# An antibody Fv against a Streptomyces DNA-binding protein

The starting design was an antibody Fv set against a DNA-binding protein from Streptomyces, or possibly one domain of it. All structures and effects described here were computed, and none was measured.

Target: MSARLLSIPAVAAALDVNRRTVYRFIAAGELPVVDLRTGVGRSRVRVPAAGLEEFITGRSVTVSRPRC

Starting design: VH: QVQLVQSGAEVKKPGSSVKVSCKASGGSIRRLLISWVRQAPGQGLEWMGWIYSLLGLENYAQKFQGRVIITADESSNTAYMELNSLKSEDTAVYYCAKGEVTVPRIGTYRIEGIFGIWGQGTMVTVSS VL: DIVLTQTPLSLPVSLGDQASISCRSSQSLLHSDGETSLHWYLQKPGQSPKLLIYKASNRFSGVPDRFSGSGSGTDFTLKISRVEAEDLGVYFCSQGSSDLLVTFGAGTKLELK

In silico complex, binder last:
Amino acid sequence: MSARLLSIPAVAAALDVNRRTVYRFIAAGELPVVDLRTGVGRSRVRVPAAGLEEFITGRSVTVSRPRC
Amino acid sequence: QVQLVQSGAEVKKPGSSVKVSCKASGGSIRRLLISWVRQAPGQGLEWMGWIYSLLGLENYAQKFQGRVIITADESSNTAYMELNSLKSEDTAVYYCAKGEVTVPRIGTYRIEGIFGIWGQGTMVTVSS
Amino acid sequence: DIVLTQTPLSLPVSLGDQASISCRSSQSLLHSDGETSLHWYLQKPGQSPKLLIYKASNRFSGVPDRFSGSGSGTDFTLKISRVEAEDLGVYFCSQGSSDLLVTFGAGTKLELK
Repeated sequence: MSARLLSIPAVAAALDVNRRTVYRFIAAGELPVVDLRTGVGRSRVRVPAAGLEEFITGRSVTVSRPRC
Repeated sequence: QVQLVQSGAEVKKPGSSVKVSCKASGGSIRRLLISWVRQAPGQGLEWMGWIYSLLGLENYAQKFQGRVIITADESSNTAYMELNSLKSEDTAVYYCAKGEVTVPRIGTYRIEGIFGIWGQGTMVTVSS
Repeated sequence: DIVLTQTPLSLPVSLGDQASISCRSSQSLLHSDGETSLHWYLQKPGQSPKLLIYKASNRFSGVPDRFSGSGSGTDFTLKISRVEAEDLGVYFCSQGSSDLLVTFGAGTKLELK
């Protein structure tokens, strides 16, 4: 059950959107993030892989869809 | 108030495995950051890893990577630590502890290694 | 890995003494948001560790005000203004930096002369 943390560029690539769109999803509370609070002048948030999977599942047709 | 109660002492042979349980009350294990820390007799504290089930996350100290598996079972509200390929130097008291997770704004999580609540400890003795 | 070095390893005292315990980190523990990830625990004989001070200087709930923490960056101090018998045991510093790893110092045993 281990999950990894994804950078914002990695999430943008996985969703085929720009980073600004990913930040909008975060601001809306649709994608969870972990705040690492490290690094000067660098992105300090990461997206849990499980959170991205749930985000993708929630935006597809969900009526009667089995989960795996 | 969250409380953590651990399983009883175990005696194991080298090469075997041990699985220590940590039952939570006063809160859902899914929303608790559960960390495992061990202490060999007369020695200091050694962090092993943590699990945070809400986000599907776990992390392990490099020393234990590949030998330790930390899990949680929501139905029993219990976390587990399994240590494989036991050696005599694995003889220790094993603690579970609740770490802190703060949510400064919706959807943003801060995982902190601050352990305010500890289980009572489980002695694991590895001897031939 | 971040290494925490505690000094002294053993601190003999008389009851009523002031005690001072140092913890030095191999790397700065100051986060970009200004918080410091250095914490202090007391383990009394036969007991689980108990949190005393978190984030360098904040007393945990129920901890007497004779305990204080100070320092920043790499050098930290725990002070006990008047040692009582219930304060005897081993003191550990720990760090929980935002790399999601935890380490402990080797401990300082506070004991009677």

Numbering is sequential along each chain. Heavy-chain CDR-H3 lay along a target strand, with G107 and Y109 hydrogen-bonding to the backbone of target V33 and D35. In CDR-H2, heavy-chain L55 and L57 rested on target P48. Target R37 formed salt bridges with heavy-chain E112 and light-chain D33 and E35, while light-chain S98 and L100 covered target L36.

## 1. Heavy-chain S53P and G107M

S53, in CDR-H2, had no steady target contact, and G107 offered only its backbone to target V33. According to the structural model, the two substitutions increased binding, and this variant became the running best. M107 kept the backbone bond and lay across target G29, E30, L31 and P32, plausibly burying more surface. P53 made no steady contact but may have stiffened its loop, where G56 now bonded to target R4. Their contributions could not be separated.

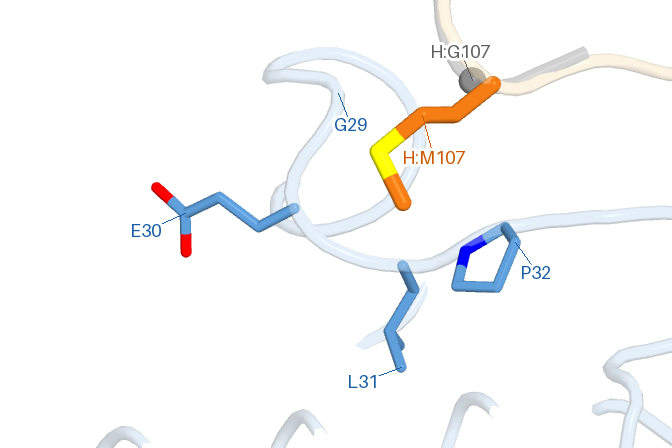
Heavy-chain G107M, with the old side chain gray, the new one orange and target G29, E30, L31 and P32 blue. The close-ups each come from a single predicted structure, whose polar contacts are dashed; a bond that most other predictions lack is treated as absent in the text.

## 2. Heavy-chain I111V

I111, in CDR-H3, only grazed target V34. Modelled in complex, the valine variant appeared to be a weaker binder and was dropped. The shorter side chain lost its touch, and heavy-chain L57 and light-chain S98 came away from target R4 and T38. Isoleucine's extra carbon may have helped seat the interface.

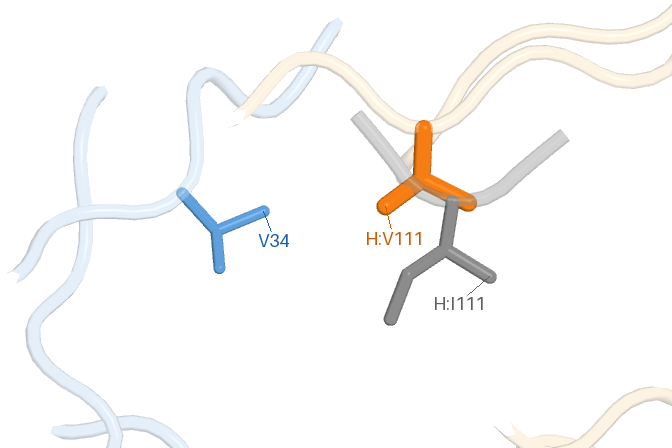
Heavy-chain I111V beside target V34.

## 3. Heavy-chain L55E and M107V

L55 rested on target P48, and M107 spanned target G29 to P32. Carrying both substitutions, the binder was predicted to interact far more weakly than the running best, which stood. No reliable pose emerged. A carboxylate against proline could be costly, as could valine's shorter reach, but neither was tested alone.

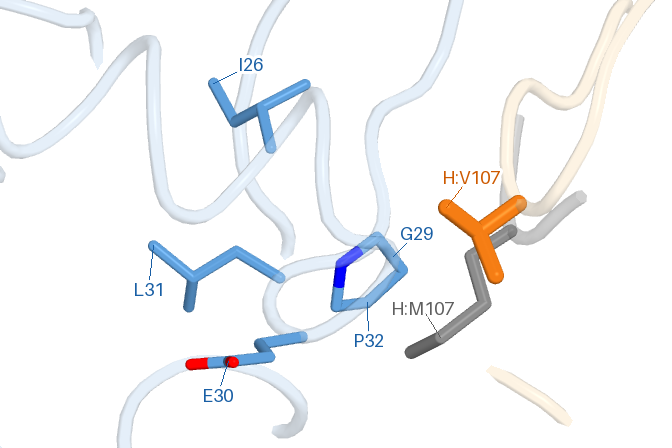
Heavy-chain M107V near target I26 and G29 to P32.

## 4. Heavy-chain M107I

Here isoleucine alone replaced the methionine covering target G29 to P32. Predicted binding was greatly diminished, so methionine stayed. I107 kept the backbone bond but missed target E30, while heavy-chain R110 stopped packing on target D35 and light-chain S98 left target L36 and T38. This suggested a wider disturbance, whose cause the contacts did not reveal.

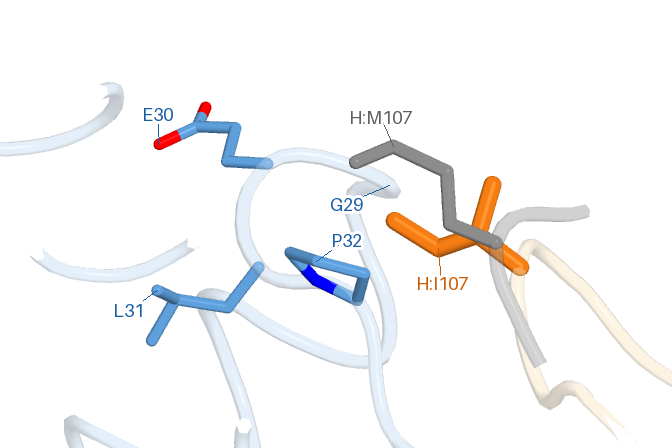
Heavy-chain M107I against target G29 to P32.

## 5. Heavy-chain I106R

I106, in CDR-H3, just brushed target G29. With arginine there, the modelled binder held the target more firmly, and the substitution was carried forward. R106 packed on G29 and hydrogen-bonded to its backbone, although heavy-chain R110 lost its packing on target D35. A long hydrogen-bond donor probably suited the exposed backbone just beyond the target helix.

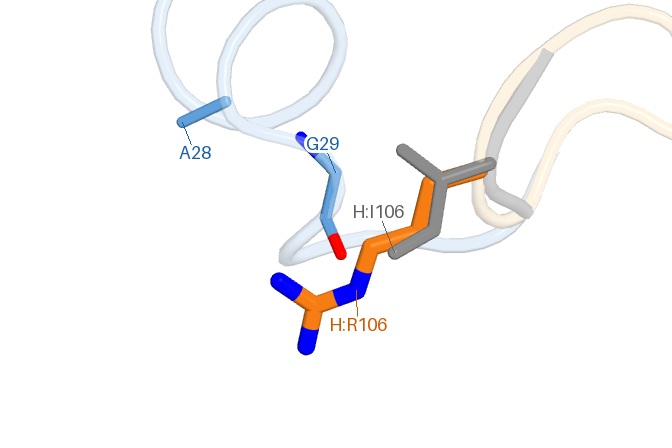
Heavy-chain I106R beside target A28 and G29.

## 6. Heavy-chain M107T

Threonine was next tried in place of the methionine lying over target G29 to P32. Predicted affinity showed no real departure from the running best, which was retained. T107 kept G29, P32 and the backbone bond to V33, but lost E30 and L31. Since threonine is also β-branched, neither branching nor losing E30 readily explained the isoleucine result, though R106 was now present.

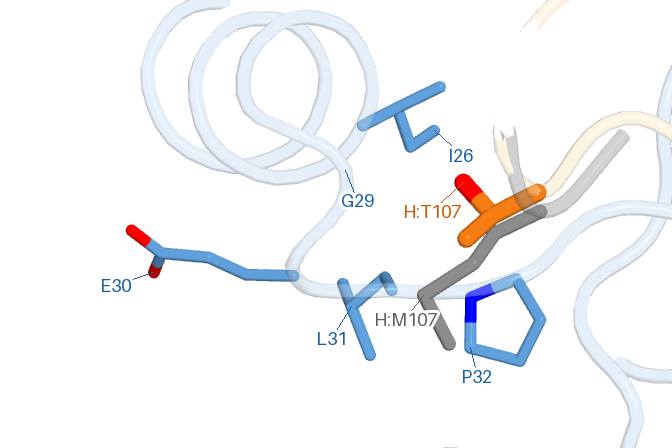
Heavy-chain M107T near target I26 and G29 to P32.

## 7. Heavy-chain N59W

N59, in CDR-H2, lightly touched target M1 and S2. According to the model, tryptophan left binding about the same, and it was not adopted. W59 packed on target L5, and heavy-chain R110 again packed on target D35. The ring apparently found room without adding much.

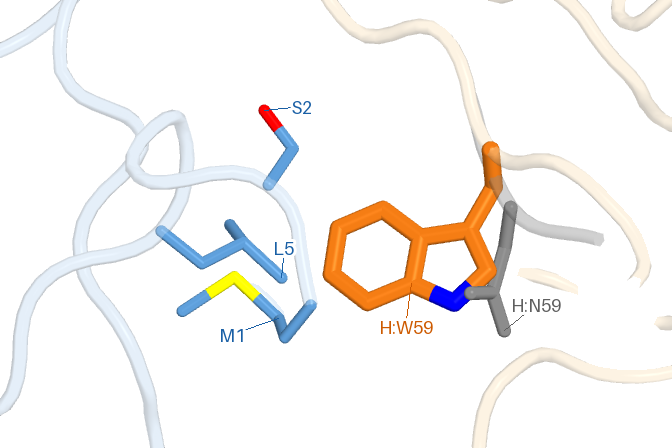
Heavy-chain N59W near target M1, S2 and L5.

## 8. Heavy-chain M107L

Leucine replaced the methionine on target G29 to P32. The modelled variant seemed no different as a binder, and methionine remained. L107 reproduced the same packing and backbone bond, as might be expected of a similarly sized hydrophobic side chain.

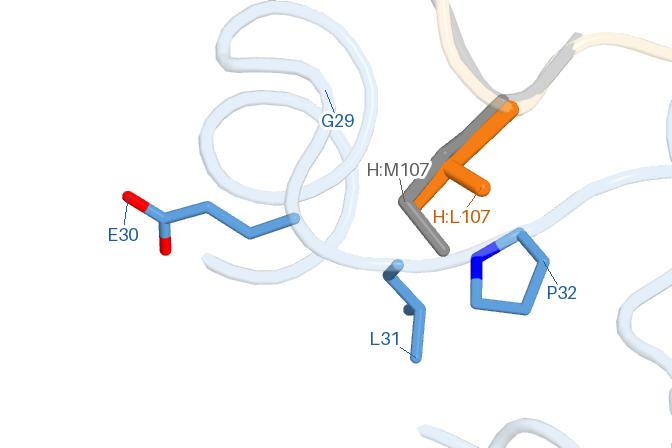
Heavy-chain M107L against target G29 to P32.

## 9. Heavy-chain L55V and G56Y

L55 sat on target P48, and the backbone of G56 bonded to target R4. Carrying this pair, the binder formed a much weaker predicted interaction than the running best, and both were discarded. The pose shifted: V55 moved to target P32, Y56 met target A50, G51 and E54, and heavy-chain L57 left target R4 and L5. New CDR-H3 contacts did not compensate. A ring in place of glycine may have displaced the loop, though L55V could also have contributed.

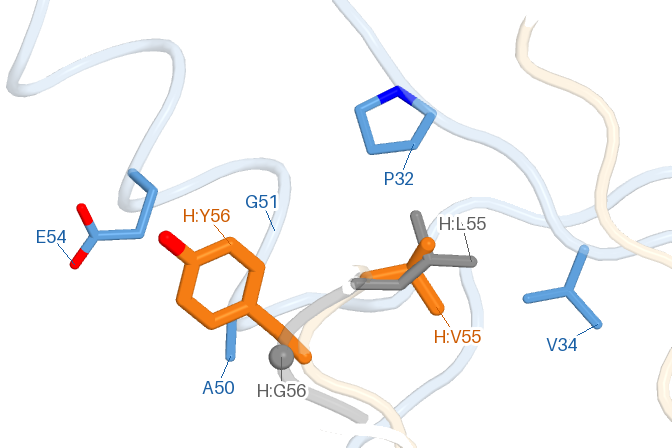
Heavy-chain L55V and G56Y near target P32, V34, A50, G51 and E54, with the old binder laid onto the new pose.

## 10. Heavy-chain L57V and light-chain H31Y

L57 packed on target R4, L5 and P48, while H31, in CDR-L1, packed on target R37 and bonded to its backbone. Computed binding was enhanced, and both substitutions entered the running best. V57 kept L5 and P48, and Y31 kept the packing on R37 without the hydrogen bond. Tyrosine may offer arginine a better aromatic face, but the contacts alone did not explain the gain.

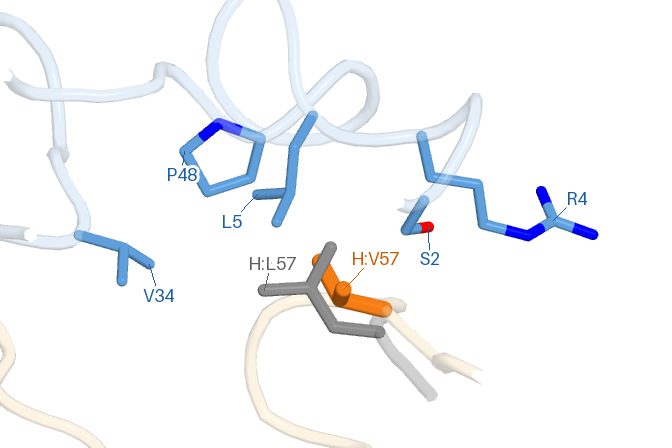
Heavy-chain L57V among target S2, R4, L5, V34 and P48.

## 11. Heavy-chain V57L and E58D

V57 touched target L5 and P48, and E58 packed on target R4, formed a salt bridge with it and made a backbone bond to target S2. With both substitutions, the modelled binder held the target about as firmly, and the running best stood. L57 regained R4, while the shorter D58 kept only the bond to S2. Either the changes offset each other or neither mattered much.

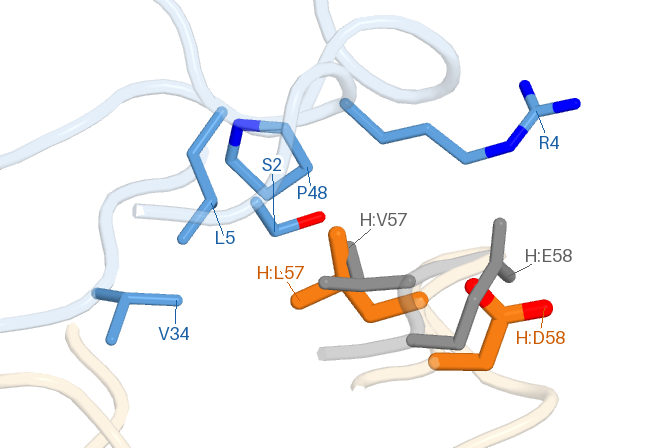
Heavy-chain V57L and E58D near target S2, R4, L5, V34 and P48.

## 12. Heavy-chain V57Y and T108K

V57 lay on target L5 and P48, and T108, in CDR-H3, on target V33. Predicted affinity declined sharply from the running best, so neither substitution was kept. Y57 lost P48, while K108 kept V33 and reached target D35. Tyrosine may have been too bulky for the patch, although lysine could share the blame.

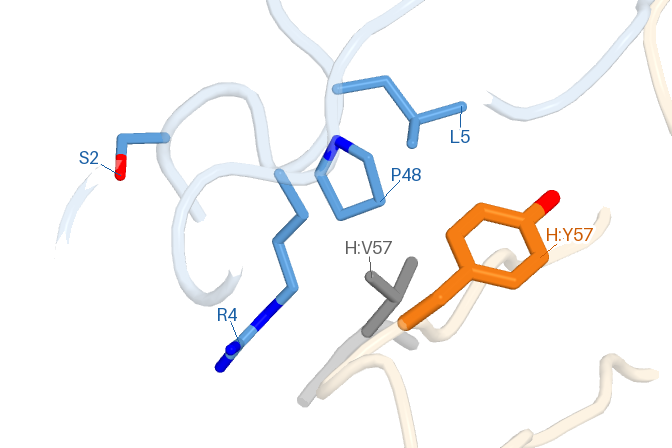
Heavy-chain V57Y near target S2, R4, L5 and P48.

## 13. Heavy-chain N59L and light-chain Y31W

N59 by now packed on target S2 and bonded to its backbone, and Y31 lay against target R37. According to the model, the pair left binding essentially unaffected, and it was not carried forward. L59 packed on target M1 and S2, W31 stayed on R37, and heavy-chain R106 bonded to the backbone of target A28. Packing may have made up for the hydrogen bond lost with asparagine.

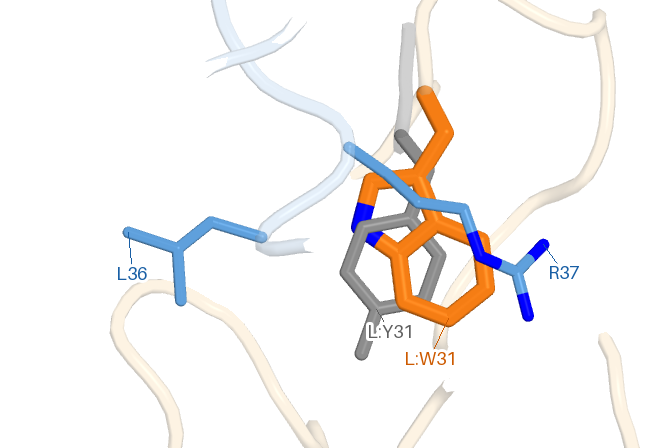
Light-chain Y31W beside target L36 and R37.

## 14. Heavy-chain T108S and Y109L

T108 packed on target V33, and Y109 paired with the backbone of target V33 and D35. The modelled variant seemed a far weaker binder and was set aside. It had no dependable pose to inspect. Threonine and tyrosine both favor extended strands, so replacing them may have undermined the pairing.

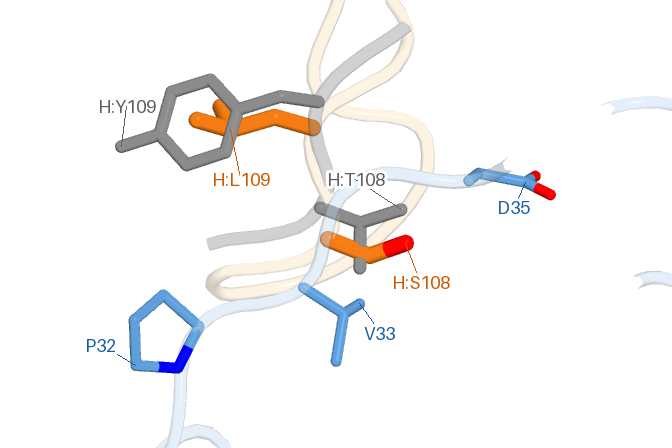
Heavy-chain T108S and Y109L near target P32, V33 and D35.

## 15. Light-chain D33Y and L100E

D33 formed a salt bridge with target R37, and L100, in CDR-L3, packed on target M1, V34 and L36. Carrying these substitutions, the binder was predicted to interact much more weakly than the running best, which stayed. Y33 packed on and hydrogen-bonded to R37, but E100 had no steady contact, and light-chain S32 lost its backbone bond to R37. Putting charge on a hydrophobic patch and removing a salt bridge were both plausible costs.

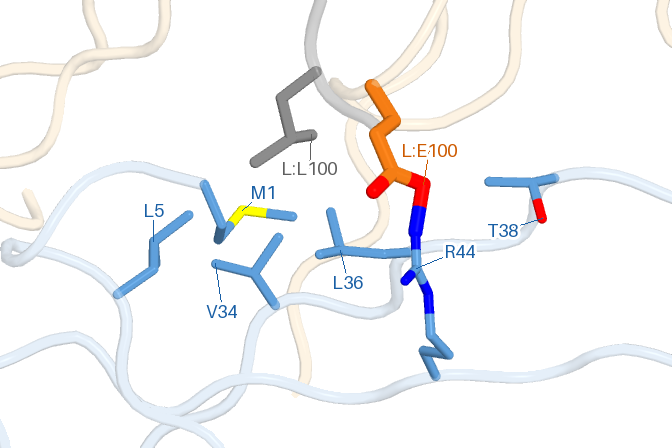
Light-chain L100E near target M1, L5, V34, L36, T38 and R44.

## 16. Heavy-chain N59R

Here arginine replaced the asparagine bonded to target S2. Predicted binding was greatly diminished, and it was rejected. R59 only skimmed target L5, and light-chain S32 again lost its backbone bond to target R37. Since tryptophan had been tolerated, positive charge near the target's amino terminus and R4 was a likelier problem than bulk.

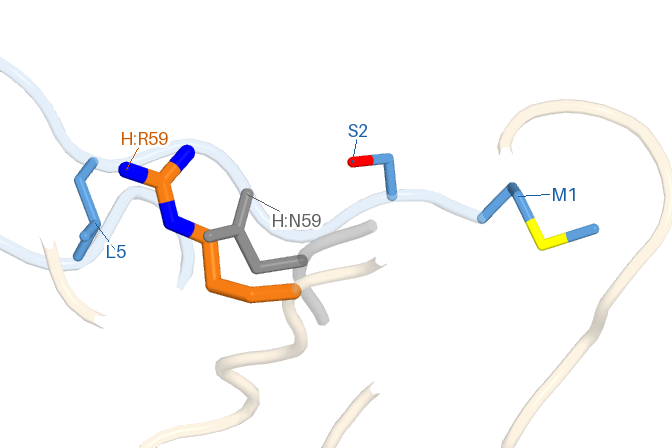
Heavy-chain N59R near target M1, S2 and L5.

## 17. Heavy-chain N59S

Serine was tried in place of the same asparagine on target S2. With it, the modelled binder held the target less firmly, so asparagine stayed. S59 made no steady contact, although heavy-chain G56 regained its bond to target R4. Serine was probably too short to supply either asparagine's hydrogen bond or the packing of leucine and tryptophan.

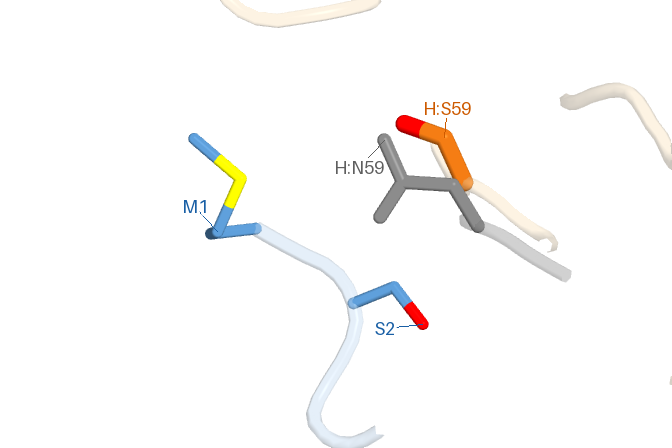
Heavy-chain N59S near target M1 and S2.

## 18. Heavy-chain M107R and light-chain E35N

M107 covered target G29 to P32, and E35, in CDR-L1, formed a salt bridge with target R37. Predicted affinity stayed level with the running best, and neither substitution was adopted. R107 kept P32 and the V33 bond, hydrogen-bonded to the backbone of G29 and E30, and formed a salt bridge with target E54. N35 had no steady contact, so gains at one site may have balanced the loss at the other.

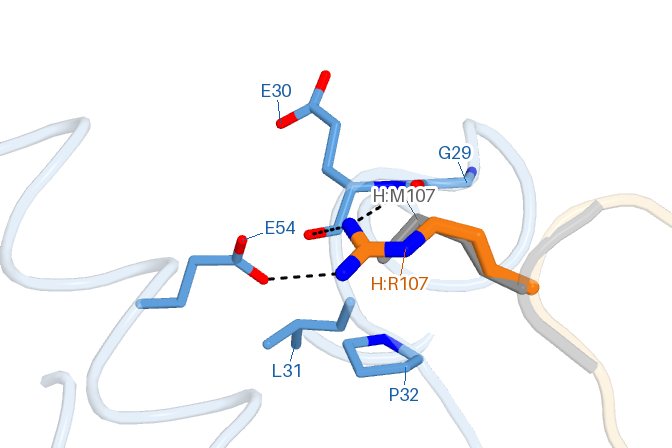
Heavy-chain M107R near target G29 to P32 and E54.

## What the target wants

The best design overall came from variant 10, carrying heavy-chain S53P, L57V, I106R and G107M with light-chain H31Y. It was predicted to bind far better than the start, through a confidently modelled interface.

Final design: VH: QVQLVQSGAEVKKPGSSVKVSCKASGGSIRRLLISWVRQAPGQGLEWMGWIYPLLGVENYAQKFQGRVIITADESSNTAYMELNSLKSEDTAVYYCAKGEVTVPRRMTYRIEGIFGIWGQGTMVTVSS VL: DIVLTQTPLSLPVSLGDQASISCRSSQSLLYSDGETSLHWYLQKPGQSPKLLIYKASNRFSGVPDRFSGSGSGTDFTLKISRVEAEDLGVYFCSQGSSDLLVTFGAGTKLELK

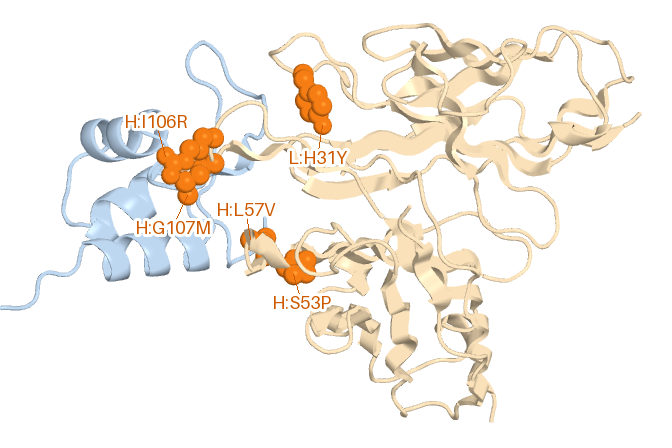
The whole final complex, with the target pale blue, the binder pale orange and the side chains that differ from the start as orange spheres.

The predictions favor a CDR-H3 paired along target V33 to D35, retaining heavy-chain T108 and Y109, with I111 on target V34. Arginine helped at heavy-chain 106, although its bond near target G29 did not persist in every model. Methionine, leucine and threonine served about equally at heavy-chain 107.

Around that strand, the models favor aliphatic side chains: heavy-chain L55 and valine or leucine at 57 over target P48 and L5, and light-chain L100 over target M1, V34 and L36. Target R37 appears best served by an aromatic at light-chain 31, the backbone of light-chain S32, and nearby acids, namely heavy-chain E112 and light-chain D33, with light-chain E35 possibly dispensable. Heavy-chain 59 suited asparagine or a sizeable uncharged residue.

The predictions argue against heavy-chain I107, V111, R59 and S59. Acids on the hydrophobic patches and large rings at heavy-chain 56 or 57 also look unfavorable, though these were seen only alongside other substitutions.